# Shaping a minibinder for an S24 family peptidase

The target, from a *Neisseria gonorrhoeae* S24 family peptidase: THEVKDIHRPMMWSSNDPLPDDDYVFVPYLKESCFKGGAGAYEIPDYNGYRLPFGKSTLRRKGINPDNVFCCTLTGDSMEEKIAEDAAIAVDTGETAIRDGKIYAFAQDGMFRVKYLIRQPGNSVLIRSHNSGFYPDETAPLDSLSVIGRVFWWSVLD

The starting binder, 63 residues long: MKSGRELYKEAKRLAKSAKNSEEFKKVFKILDKAFKKAKKEGDAKLKIKIVEKYIEAKALEER

Predicted structure:
């Protein structure tokens, strides 16, 4: 067990609580900064995979199948101040149909990106950053993107 | 017709030998196809393996 704030190993909220795997499911954390805005020169660590816990009831309530979920670290500031640089994000790969104005992870031209997607006429998509003063809206053909899944959760670290 | 798994294995093989931007572009295109196929097949674990491979291939390209 590694330390995950106050939710991973909750020995402090009840001695009668079930074991973590009765109330939680672990999802893989992809261990490099997979959605950098620019080319990184990072070495990919030779780790076994990381995992993060999520509440089963939380995922069920949202209709998310945990088998479809992965986490990774968001790099770059294009989603500030909504999602901070270096935040952990969780992605539901079961939700790839675009719901206008939701946040998606997608691949485009060899880059993983995290942005709002809004469908547009002519089978195109508007790609919008939260940090819009510094990252203008873009438009692209929908089929130029590989939508990986919807970002449904992110962490805040002070 | 190739399955998502066959496409994934092909991309994995090509990523090992890729040396330039054009070869990596081919790797990413095959990974895109593999992901779409894995989604259609309902293979959740393969989808995540494909995302992981995409990340690894991108890191290799940047070296």
């Amino acid at each position: 067990t590694h330390e995950v704030k106050d939710i991973h190993r909750p020995m402090m909220w009840s001695s009668n609580d079930p074991l973590p795997d009765d109330d939680y499911v672990f999802v893989p954390y992809l261990k490099e900064s997979c959605f950098k805005g620019g080319a990184g020169a990072y070495e990919i660590p030779d780790y076994n995979g990381y995992r993060l816990p999520f509440g089963k009831s939380t995922l069920r309530r949202k209709g998310i199948n945990p088998d479809n979920v992965f986490c990774c670290t968001l790099t770059g500031d294009s989603m500030e101040e909504k999602i901070a640089e270096d935040a952990a994000i969780a992605v539901d790969t079961g939700e790839t149909a675009i719901r206008d104005g939701k946040i998606y992870a997608f691949a485009q031209d060899g880059m993983f990106r995290v942005k709002y997607l809004i469908r547009q006429p002519g089978n195109s998509v508007l790609i919008r950053s939260h940090n819009s003063g510094f990252y203008p809206d873009e438009t692209a053909p929908l089929d130029s993107l590989s939508v990986i899944g919807r970002v449904f959760w992110w962490s805040v670290l002070d | 017709m190739k399955s998502g798994r066959e496409l994934y294995k092909e991309a994995k093989r090509l990523a090992k030998s890729a040396k330039n931007s054009e070869e990596f572009k081919k790797v990413f295109k095959i990974l895109d196809k593999a992901f779409k196929k894995a989604k259609k097949e309902g293979d959740a674990k393969l989808k995540i393996k494909i995302v992981e491979k995409y990340i690894e291939a991108k890191a290799l390209e940047e070296r």

The site is a largely hydrophobic patch of target strands, including P28, L30, F70, A107 and I148, with polar residues such as D46, N68 and T93 around its rim. The binder lays helix 3 across the patch, with helix 2 alongside. Every structure and every effect on binding described here comes from computation, not experiment.

Each variant is compared with its parent, the best design so far, and its swaps carry forward only if it improves on that parent.

## Along helix 3

Binder E52 rests against target L30. Could you say whether E52F tends to improve or spoil binding? It is predicted to spoil it. The ring reaches target P28, L30, Y47 and F70, but the binder shifts, loosening its K47 from target T93 and its V51 from target L30. The local gain may not cover those losses.

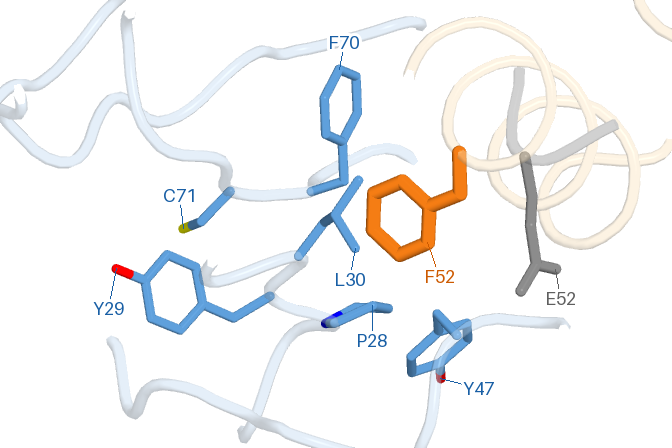
E52F near target P28, L30, Y47 and F70, with the old side chain gray, the new one orange and target residues blue. In every panel, a dashed line is a polar contact in that particular model; the discussion ignores those that don't recur across predictions.

Binder A44 nestles against target D67 and N68. Is A44R a good idea or a bad one? A bad one: predicted binding drops sharply, and the model can no longer place the binder reliably. Arginine might seem a natural partner for aspartate, but there is probably too little room.

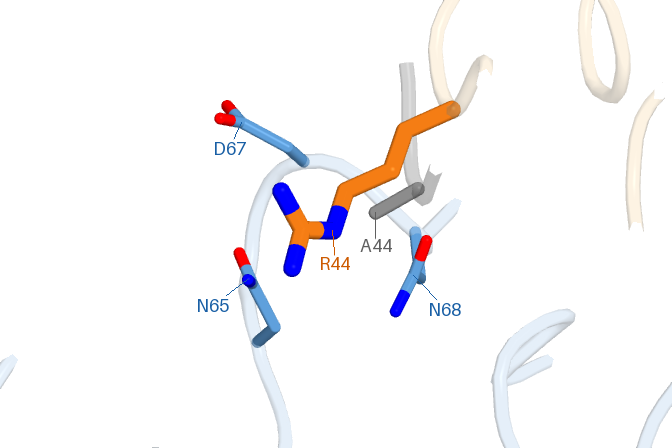
A44R beside target N65, D67 and N68.

Binder K58 only grazes target G110 and M111. What's the verdict on K58G? Favourable: computed binding improves, and this variant becomes the parent. Glycine makes no lasting target contact, so contacts do not explain the gain. Perhaps the long, charged lysine is costly to hold beside a surface that offers it little.

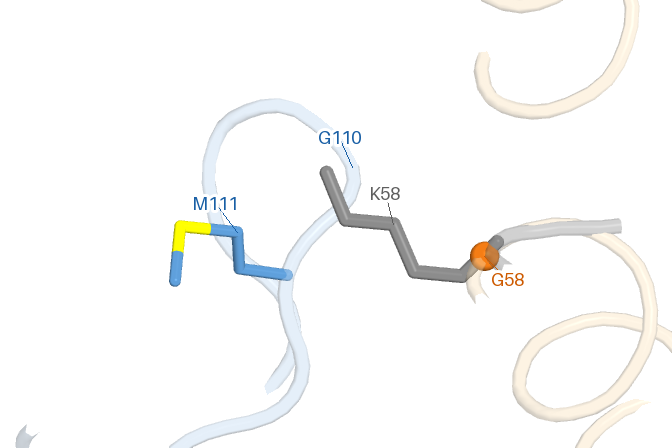
K58G beside target G110 and M111.

In this parent, binder E52 still lies against target L30. Would E52M make the binder better? Probably not; it looks far worse. Methionine touches target L30 and Y47, but the binder moves. Its A44 leaves target N68, and its I55 trades target E32 for C72. Again, extra hydrophobic contact seems to come at the expense of the fit elsewhere.

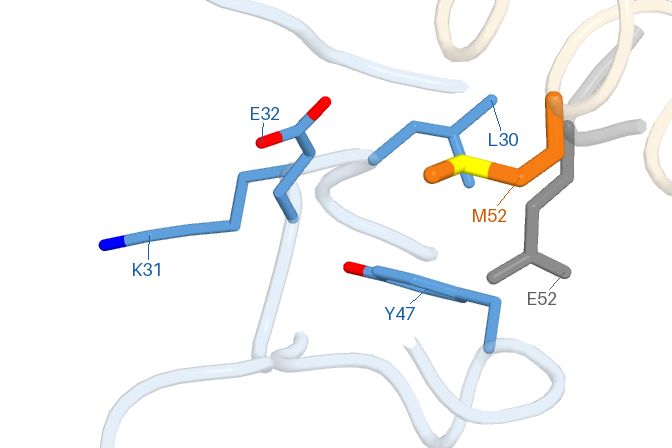
E52M near target L30, E32 and Y47.

Binder I55 sits against target L30, E32 and F35. What affinity change is expected for I55N? A large decrease. Asparagine touches target E32 and F112 but gives up L30 and F35, and binder K47 loses a hydrogen bond to target T93. A polar amide is probably a poor cover for this greasy surface.

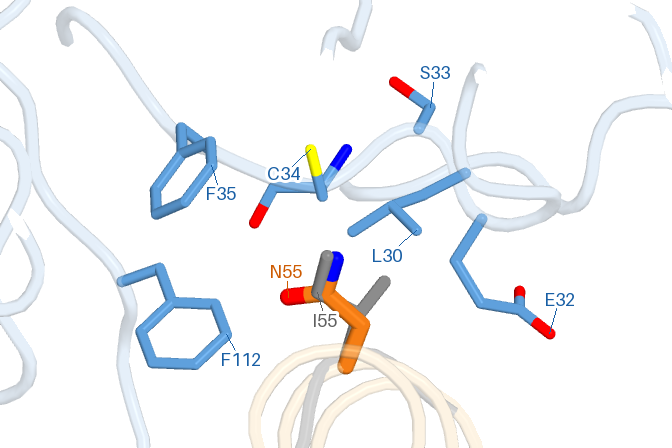
I55N among target L30, E32, F35 and F112.

Binder E62, near the chain's end, has no regular partner on the target. True or false: E62R strengthens binding? True, in the prediction, so E62R joins K58G in the parent. Arginine forms a salt bridge with target E32, suggesting that a positive charge suits this acidic edge better than a negative one.

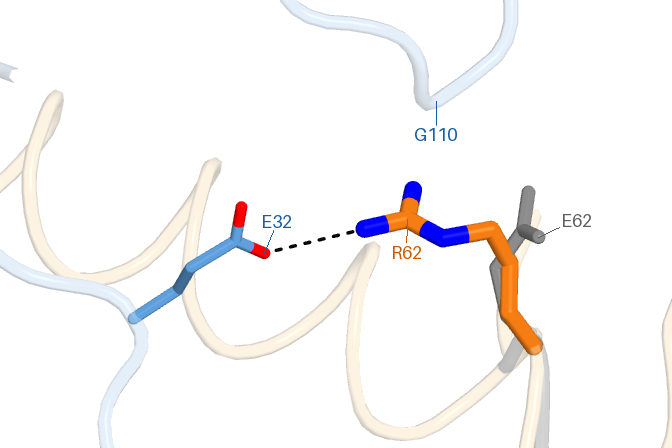
E62R near target E32 and G110, with the old binder superimposed on the new pose.

## The target's G110 loop and hydrophobic patch

Binder Y54 lies against target A107, G110 and M111 and hydrogen-bonds to the G110 backbone. Does Y54E tend to help or harm binding? It is predicted to harm it badly. Glutamate keeps only target A107. Binder D32 gains a hydrogen bond to target S146, but binder R62 loses its salt bridge and binder K47 its packing against target T93. A short, charged side chain apparently cannot replace the broad ring and its hydroxyl.

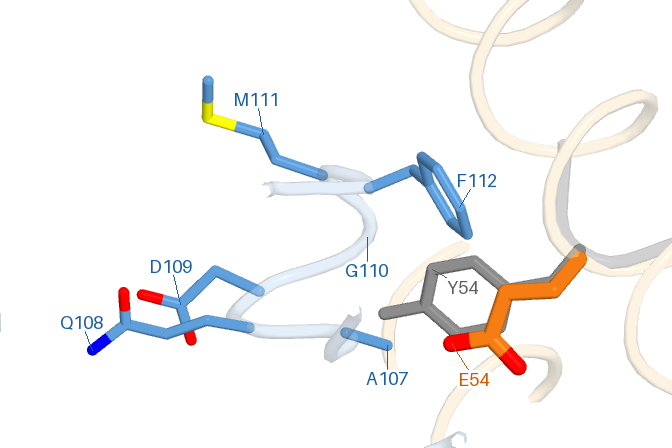
Y54E beside target A107, G110 and M111.

Binder A15, in helix 1, makes no consistent target contact, while binder E52 touches target L30. Is A15L+E52F a good idea or a bad one? A good one: predicted affinity rises, and both swaps enter the parent.

Binder L15 also stays off the target, while F52 spreads over target P28, L30, Y47 and F70. The binder shifts, bringing its E56 against target I44, while its A44, K47 and I48 lose packing against target N68, T93 and L30, respectively. Leucine may help the helices accommodate the ring, but it is never tested alone. The parent has also gained K58G and E62R since E52F fared poorly, so neither new swap can take sole credit.

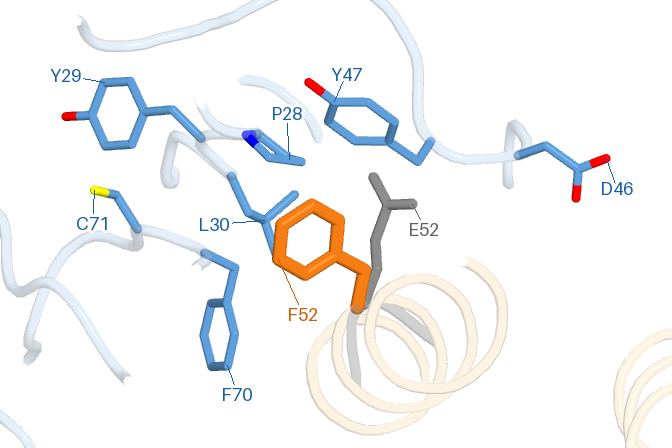
E52F from the A15L+E52F variant, near target P28, L30, Y47 and F70.

Binder Y54 still covers target A107, G110 and M111, with its hydrogen bond intact. What's the verdict on the uncharged swap Y54Q? Unfavourable, with weaker predicted binding. Glutamine merely brushes target A107, G110 and I148. Since neutral and acidic replacements both fall short, losing tyrosine's shape and hydrogen bond is the likely common cause.

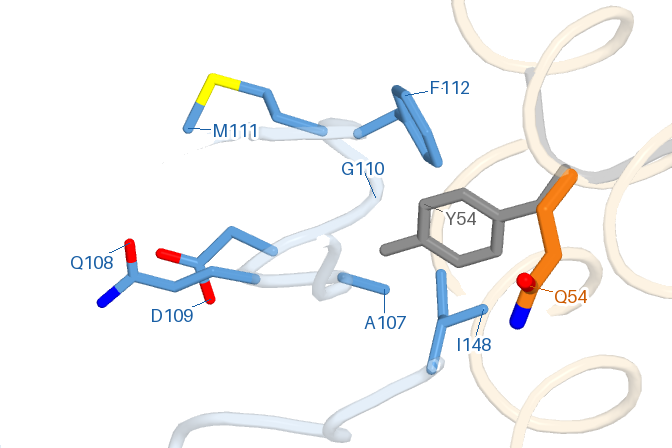
Y54Q near target A107, G110, M111 and I148.

On helix 2, binder F35 leans on target I148. Would F35L make the binder better? Probably not; predicted binding looks unchanged. Leucine only skims target S146 and I148, which suggests that close aromatic packing is not essential here.

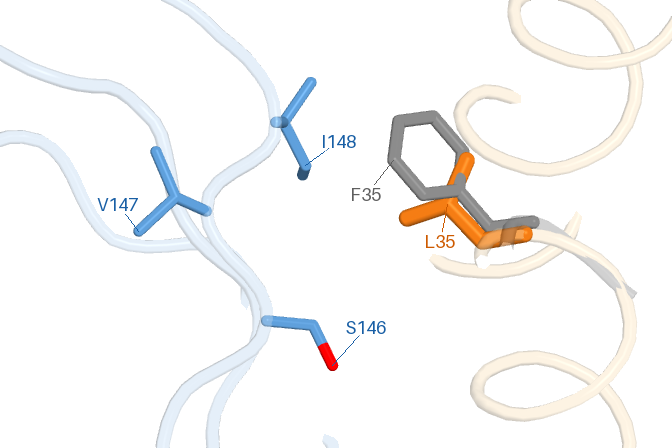
Binder swap F35L beside target S146, V147 and I148.

## Around target I44, D46 and Y47

Binder K53 makes only glancing contact with target I44 and D46. What is the expected affinity change for K53W? A steep fall. Tryptophan settles on target I44, and the binder moves. Its I48 and V51 gain target L30, and its E56 hydrogen-bonds to the target S33 backbone. However, binder F52 loses target P28 and F70, and binder I55 loses target F35. The large double ring may pull the helix out of a better position.

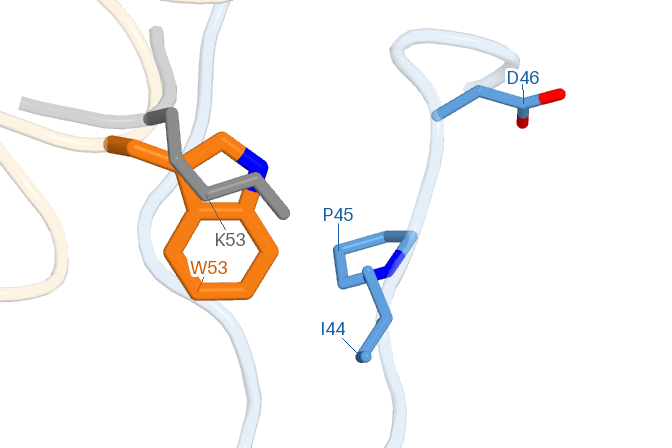
K53W beside target I44, P45 and D46.

From helix 1, binder Y8 hydrogen-bonds to target D46. True or false: Y8N strengthens binding? False; computed binding is essentially unchanged. The shorter asparagine finds no stable partner on the target. The lost bond probably contributes little, as is common at a rim where water can take its place.

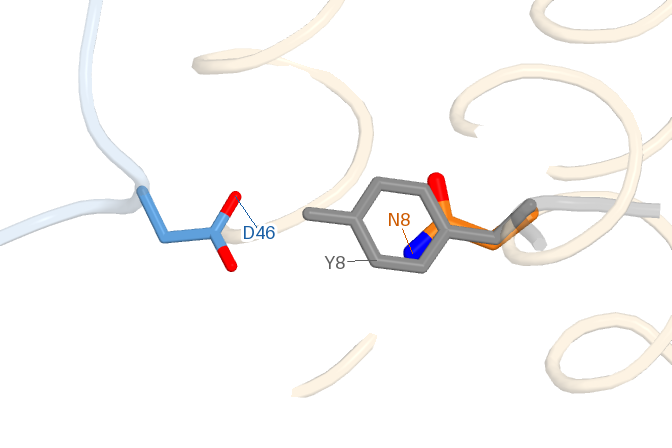
Y8N near target D46.

Binder F52 covers target P28, L30, Y47 and F70. Would you expect F52M to improve or spoil binding? In the model, it spoils it. Methionine keeps target L30 and Y47 but exchanges P28 and F70 for I44 and P45. As the binder shifts, its A44 regains target N68 and its Y54 loses target M111. In this parent, a flat ring seems to suit the patch better than a flexible chain.

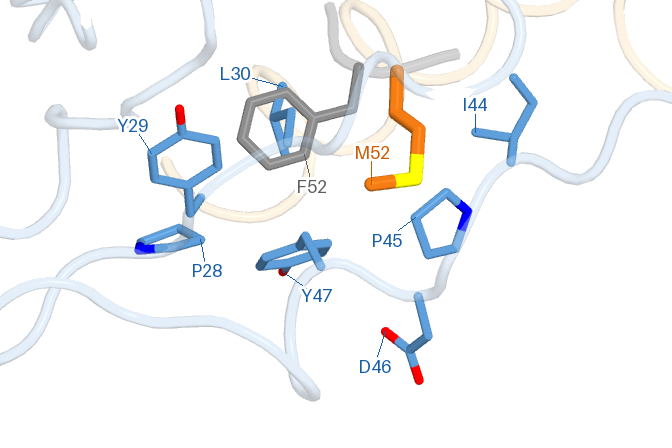
F52M among target P28, L30, I44, P45 and Y47.

## The centre of the patch and its borders

Binder V51 is tucked against target F70 and I148. Good idea or bad idea: V51L? Bad idea; predicted binding falls heavily, and no dependable bound arrangement emerges. Leucine adds just one carbon and branches farther from the backbone, so the fit here is probably tight in size, shape or both.

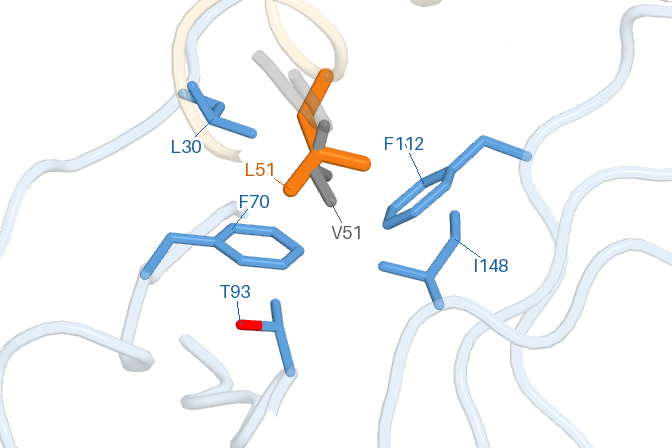
V51L among target L30, F70, F112 and I148.

Binder K39 touches and hydrogen-bonds to target T96, while binder K53 brushes target I44 and D46. What's the verdict on K39Q+K53F? Neutral: predicted binding holds steady. Glutamine bonds to the target T93 backbone instead, and phenylalanine rests on target I44. Binder E56 gains hydrogen bonds to target S33 and the C34 backbone, while binder I55 loses target F35. The swaps could each be harmless, or their effects could cancel.

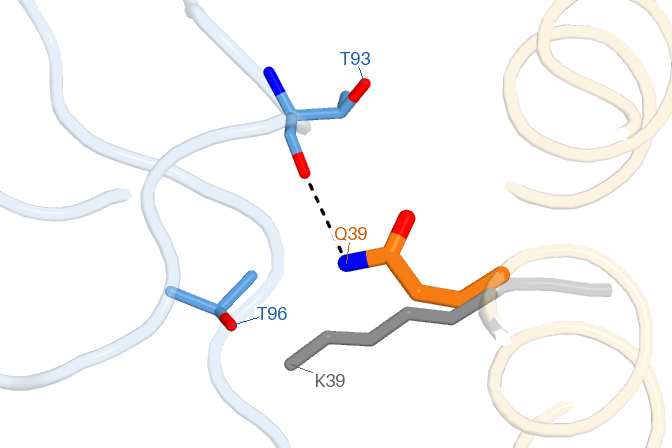
K39Q from the K39Q+K53F variant, beside target T93 and T96.

Binder E56 lies against target F35 and I44. Would E56F make the binder better? Probably not; modelled binding is about the same. The ring keeps both contacts and adds target A41 and Y42, and binder K53 hydrogen-bonds to the Y42 backbone. The contacts do not explain why this larger footprint brings no benefit.

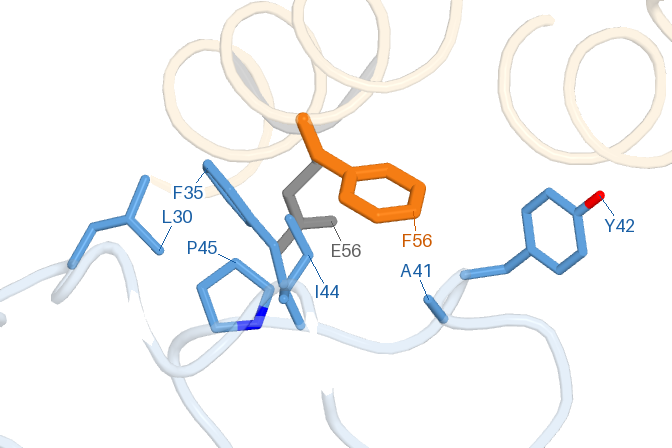
E56F among target F35, A41, Y42 and I44.

## The whole interface

The best design carries A15L+E52F+K58G+E62R. It is predicted to bind far better than the starting binder, and its interface is modelled with confidence.

Its sequence: MKSGRELYKEAKRLLKSAKNSEEFKKVFKILDKAFKKAKKEGDAKLKIKIVFKYIEAGALERR

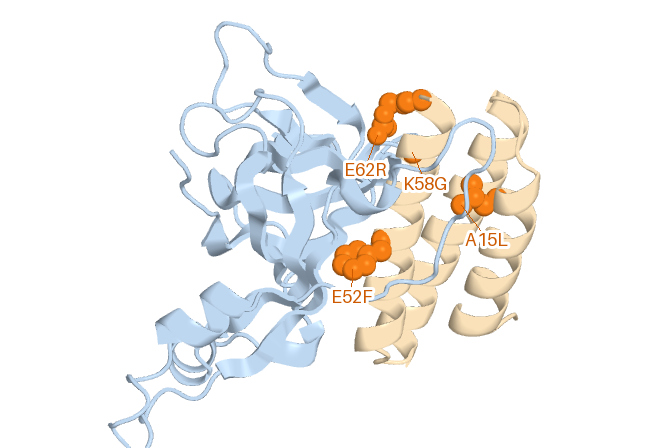
The final complex, with the target pale blue, the binder pale orange and side chains that differ from the start as orange spheres.

The predictions favour a binder whose helix 3 carries the interface through closely fitted side chains. That means a small alanine at 44, a compact valine at 51 against target F70 and I148, a tyrosine at 54 along the target's G110 loop, and a hydrophobic isoleucine at 55 against target L30, F35 and F112. Phenylalanine at binder position 52 is favoured over methionine alongside L15, G58 and R62, though it is a setback as a lone change to the starting design. Binder K47 and I48 add hydrogen bonds and packing, but no swap tests them.

Toward the binder's C-terminus, the predictions prefer glycine to lysine at 58 and arginine to glutamate at 62, although the salt bridge to target E32 is not among the final design's steady contacts. Binder positions 8, 35 and 56 tolerate the swaps tried.

The predictions argue against extra bulk at binder positions 44 and 51, smaller polar replacements at 54 and 55, methionine at 52 and tryptophan at 53. On this target, a side chain that gains contacts can also displace its neighbours, so judge each swap by how the whole helix sits.